The target is a Pseudomonas NTF2 fold immunity protein domain-containing protein.

Target sequence: MGLLMSSFCLSTVLVVQGQLKLFTMYSGMGKSSMAKYSETNLSDECVMVLKGFMSDMHDWETECYKKSVENFDDDLHGSDVEEVMRSELLNIFNKYVLKGGRNYDRVENLVCGRHPEYDEESDQIEVVGVGEKGVSVVIKKTKGLASLFRLTLSLTDGVFMIASRELQSGGRWQKTYI

Starting minibinder: MLSPEEFVALVESRLAAEGYTNVRVSYYIDDEGEVVAVARDDENIFVALFWQDEPLDDQMEQIRGRLRR

All structures and binding outcomes here are computed predictions, not laboratory measurements.

Round 1 makes binder changes E34Q, in the second strand, and R64V, in a loop. The starting design has no reliable pose, so their contacts are unknown. Would one anticipate weaker binding from this variant?

Prediction: Yes, weaker binding is anticipated. The variant also lacks a reliable pose, leaving no contacts to explain why. The start remains the working design.

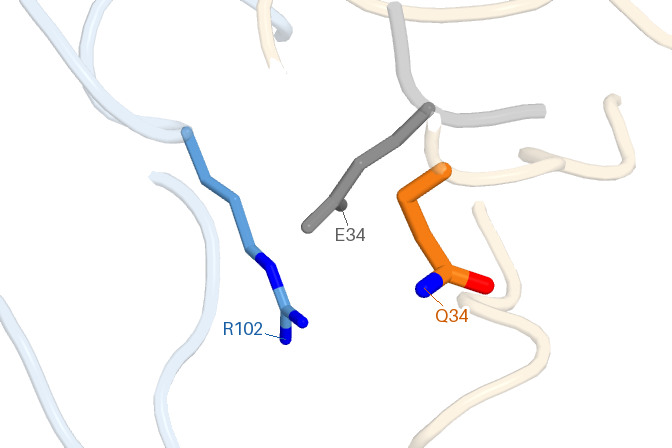
E34Q near target R102, with close-ups showing old side chains in gray, new ones in orange and target residues in blue. Dashes in these pictures mark polar contacts in a single prediction; some don't hold up in repeat predictions, and the text doesn't count them.

Round 2 changes V8A in the first helix, F46A in the third strand, and E43Q and R68M in loops, all without known contacts. How is binding affected?

Prediction: Positively, and this becomes the working design. A pose emerges: binder Q43 rests against target F72, while A46 touches target N109 and V111 and forms a backbone hydrogen bond with C112. A8 and M68 make no steady contact. Removing the bulky phenylalanine may let the strand approach, though no change is tested alone.

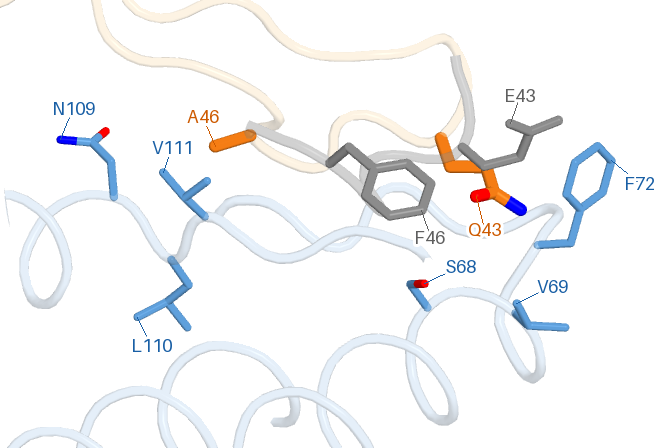
F46A and E43Q, overlaid near target F72, N109 and V111.

Round 3 tries Y28A, A46P, L49A and R66V. In the binder's strands, Y28 hydrogen-bonds to target N109, A46 pairs with C112, and L49 lies against D105, N109, V111 and Y177. Loop residue R66 forms a salt bridge with target E117 and contacts L145 and Y177. Would binding be better or worse?

Prediction: Much worse, with no dependable pose, so the changes are dropped. Proline lacks the backbone NH used in strand pairing, and the other changes shorten contacting side chains. Any could be responsible.

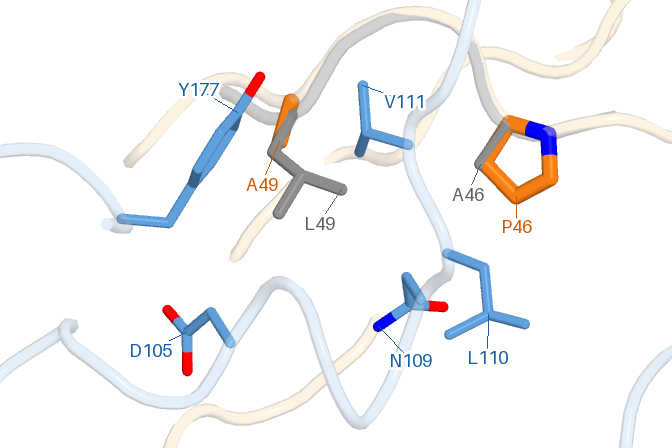
A46P and L49A, overlaid near target N109, V111 and Y177.

Round 4 combines L49Q and W51G in the third strand with E61S and Q62I in the second helix. Beside L49, binder W51 touches target R102, T176 and Y177 and hydrogen-bonds to D105. Binder E61 and Q62 hydrogen-bond to target S169 and the Q168 backbone, respectively. Would I regret ordering this, binding-wise?

Prediction: Probably; binding gets far worse and the pose is lost. Stripping hydrophobic surface from the strand is a plausible cause, as is losing the helix's hydrogen bonds. The working design stays.

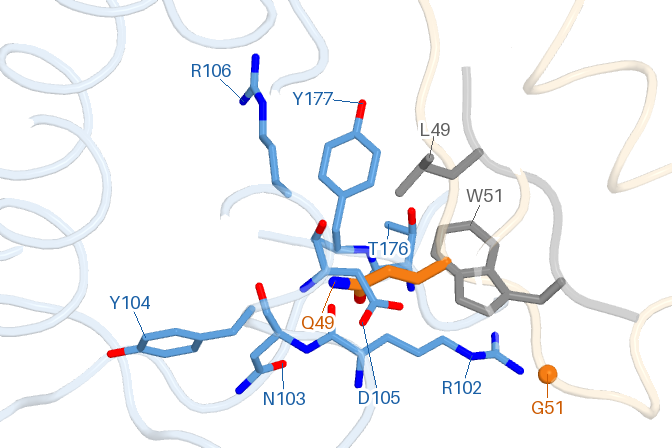
L49Q and W51G, overlaid near target R102, D105, T176 and Y177.

Round 5 makes Y28W and N44V. Binder Y28 leans on target N109 and hydrogen-bonds to it, while loop residue N44 does the same with target D75. How would one characterise the effect on binding?

Prediction: Strongly unfavourable, and neither change is kept. No convincing pose remains. Tryptophan lacks tyrosine's hydroxyl and valine cannot replace asparagine's side-chain hydrogen bond, but their effects cannot be separated here.

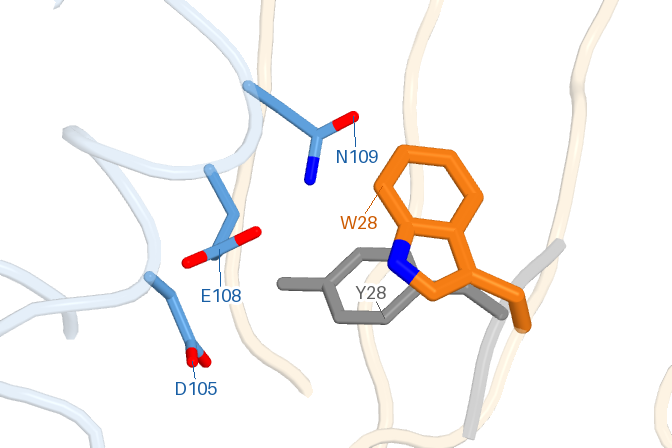
Y28W, overlaid near target D105, E108 and N109.

Round 6 tries E34K and E54Q. Both binder glutamates form salt bridges with target R102, and E54, in a loop, also touches target Q174. Gain, loss or no change?

Prediction: Loss, with no reliable pose, so the working design stands. Both salt bridges are removed, and lysine at 34 may be repelled by the target's arginine.

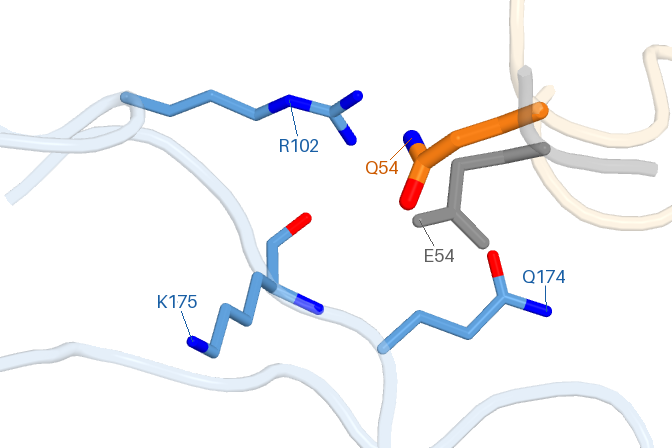
E54Q near target R102, Q174 and K175.

Round 7 pairs A48L with D58E. Binder A48, in the third strand, only grazes target V111. D58, in the second helix, hydrogen-bonds to target S169 and Q174 and forms a salt bridge with R172. Would one anticipate weaker binding?

Prediction: Yes, much weaker, and the pair is discarded. The pose does not hold. Leucine may be too large for its space, or the longer glutamate may misplace its charge.

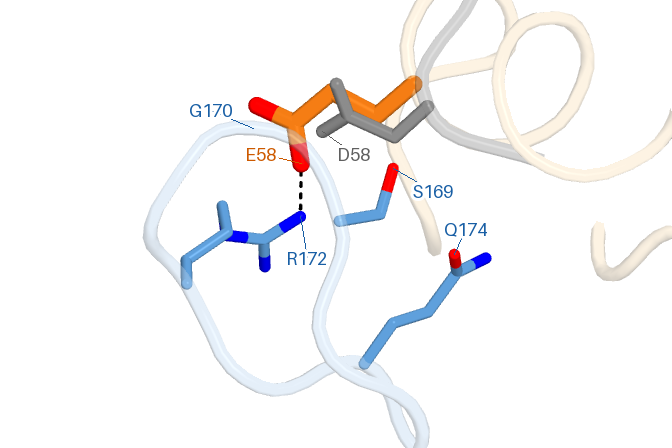
D58E near target S169, R172 and Q174.

Round 8 makes only E54A, replacing the binder glutamate that touches target Q174 and pairs with R102. How is binding affected?

Prediction: Positively, and the change is carried forward. A54 still touches target Q174, while binder D53 picks up a salt bridge with R102 and a hydrogen bond to Q174. Binder D30 gains contact with target D105, although W51 loses its links to D105 and Y177. Position 54 apparently needs no charge, and a small side chain may give D53 room to take over.

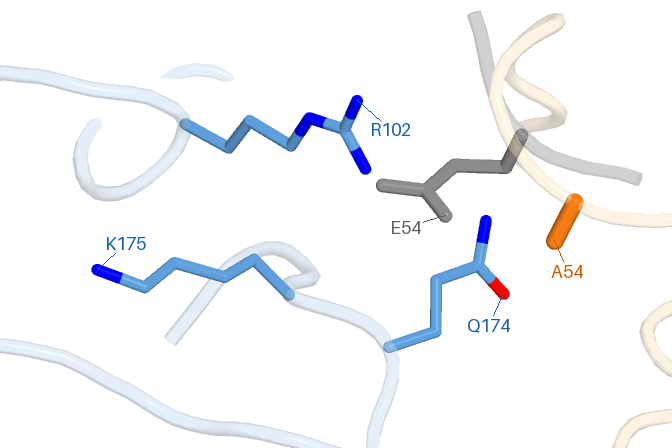
E54A near target R102, Q174 and K175.

Round 9 changes two binder loop residues, I45M and P55V. I45 sits against target L76, and P55 just brushes target R172. Would binding be better or worse?

Prediction: Far worse, so both are dropped. M45 still meets target L76, and V55 brushes R172 and Q174. Elsewhere, binder D58 gains a hydrogen bond to target S169, while D30 and E32 lose hold of target D105 and G101. The local contacts explain little, though replacing a rigid proline could loosen the loop.

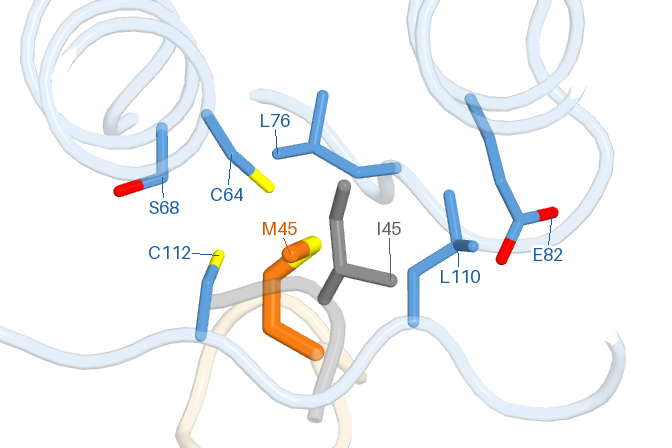
I45M near target C64, L76, L110 and C112.

Round 10 introduces N44R, V47R, P55K and Q62R. Binder N44 now has no steady partner, V47 and P55 skim target V111 and R172, and Q62 contacts target L167, Q168 and S169. Would I regret ordering this one?

Prediction: Probably; binding gets much worse, and the working design stays. New contacts do form: binder R44 with target S68, R47 with E82 through a salt bridge, K55 with S169 and G170, and R62 with Y177. But the pose shifts, and binder Y28, D30 and E32 lose contacts. The added bulk and positive charge may displace the binder.

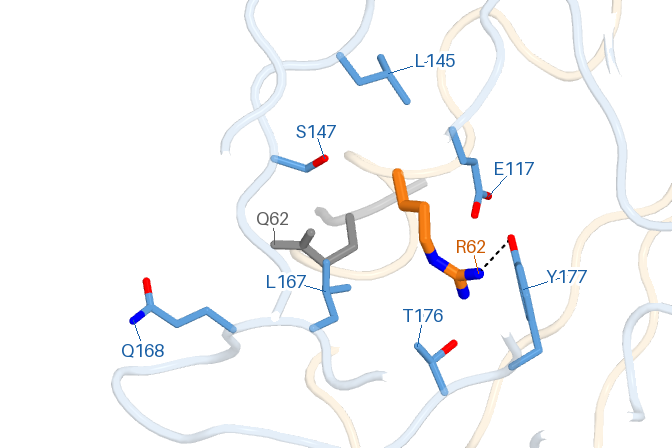
Q62R near target L167, Q168 and Y177.

Round 11 tries R40S and D53E. Binder R40, in the second strand, hydrogen-bonds to target N109, while D53 engages target R102 and Q174. How would one characterise the effect?

Prediction: Strongly unfavourable; no trustworthy pose survives, and neither change is kept. Serine may be too short to reach target N109, or glutamate too long for the arrangement around R102.

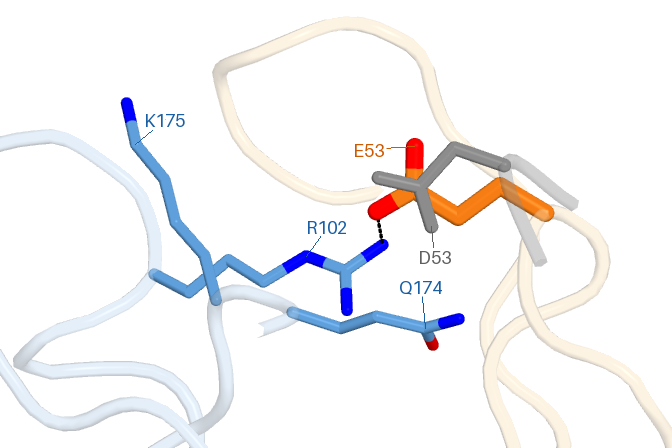
D53E near target R102, Q174 and K175.

Round 12 makes D42L and N44V in one binder loop. D42 scarcely reaches target F72, and N44 has no steady contact. Gain, loss or no change?

Prediction: Gain, giving a new working design. L42 has no steady partner, but V44 settles against target S68 and V69, and binder I45 gains contacts with C64 and S68. Binder D30 also leaves the like-charged target D105. Valine plausibly suits this partly hydrophobic helix face. Its poor showing in round 5 may reflect the accompanying Y28W, or the hydrogen bond N44 then made.

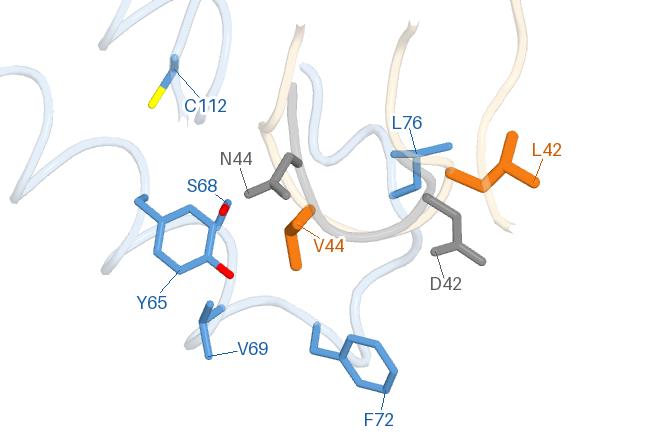
N44V and D42L near target S68, V69 and F72.

Round 13 makes L42F and M68R, the latter restoring the starting residue. Binder L42 has no steady contact, and M68 rests on target Y65. Would one anticipate weaker binding?

Prediction: No; one would anticipate better binding, and both changes are kept. F42 has no steady contact either, and R68 only grazes target Y65. However, binder G65 and R66 gain backbone hydrogen bonds with target H115 and R114. The benefit may therefore be indirect, through a better seated tail.

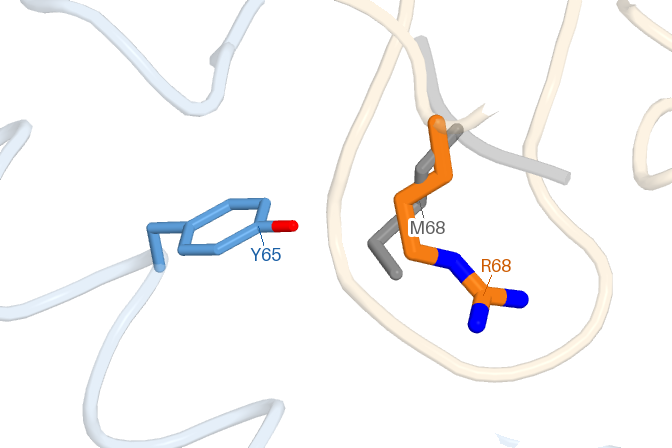
M68R near target Y65.

Round 14 makes only W51V. The binder's tryptophan now lies against target R102, T176 and Y177. How is binding affected?

Prediction: Very negatively, so W51 stays. This single change leaves no reliable pose. Valine is hydrophobic and suits strands, so the missing ingredient is probably the broad aromatic surface, consistent with the loss involving glycine in round 4.

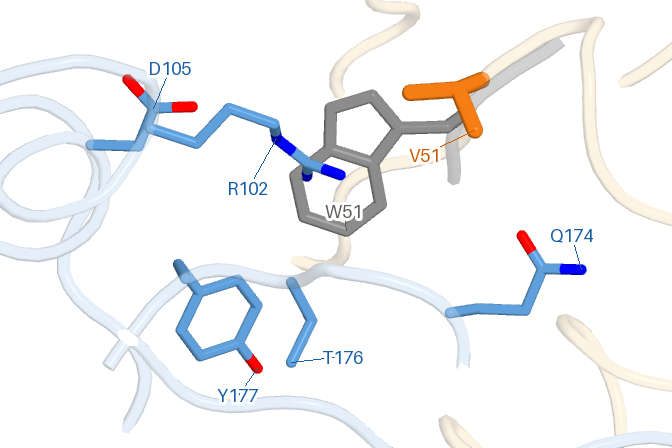
W51V near target R102, T176 and Y177.

Round 15 combines Y28Q and Q62R. Binder Y28 hydrogen-bonds to target D105 and N109, and Q62 touches target L167. Would binding be better or worse?

Prediction: Much worse, with the pose lost, and both are dropped. Glutamine may lack tyrosine's reach and flat surface, or arginine may crowd target L167. Every replacement tried at either position accompanies a large loss, but always alongside other changes.

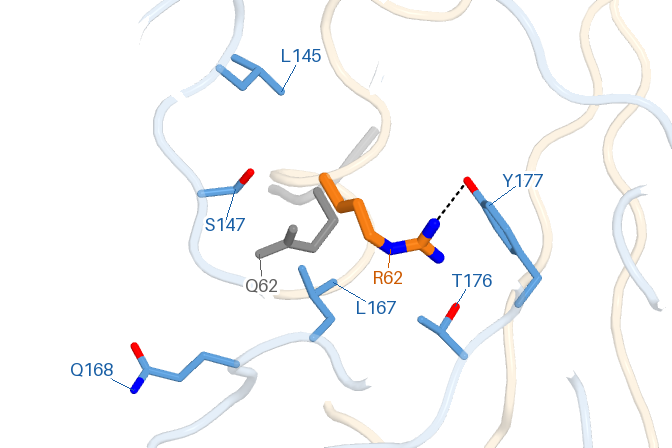
Q62R near target L145, L167 and Y177.

The best design overall comes from round 13 and carries V8A, D42F, E43Q, N44V, F46A and E54A. It has a confidently modelled interface and is predicted to bind far better than the start.

Final sequence: MLSPEEFAALVESRLAAEGYTNVRVSYYIDDEGEVVAVARDFQVIAVALFWQDAPLDDQMEQIRGRLRR

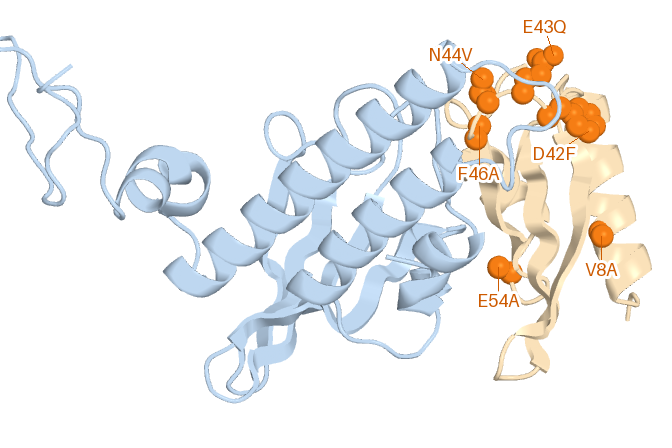
The whole final complex, with the target in pale blue, the binder in pale orange and side chains that differ from the start as orange spheres.

For this target, the predictions favor a binder strand paired with the backbone of target C112, through V47 in the final model, with hydrophobic V47 and L49 covering target V111. A large aromatic at binder position 51, against target R102, T176 and Y177, is the most clearly isolated preference. Just before the strand, they favor small A46 and branched, hydrophobic V44 and I45 against the target's C64 to V69 helix face, with Q43 beside target F72.

Around this core, the favored binder has Y28 hydrogen-bonding to target D105 and N109, acidic D53 facing R102, and a small residue at 54. Its D58 and Q62 meet target S169 and L167, while R66 forms salt bridges with target E61 and E117 as the tail's backbone pairs with R114 and H115.

The predictions argue against shrinking W51. Less certainly, since these changes come in groups, they disfavor proline in the pairing strand, replacing Y28, L49 or P55, lengthening D53 or D58, and adding positive charge at binder positions 34, 47 or 62.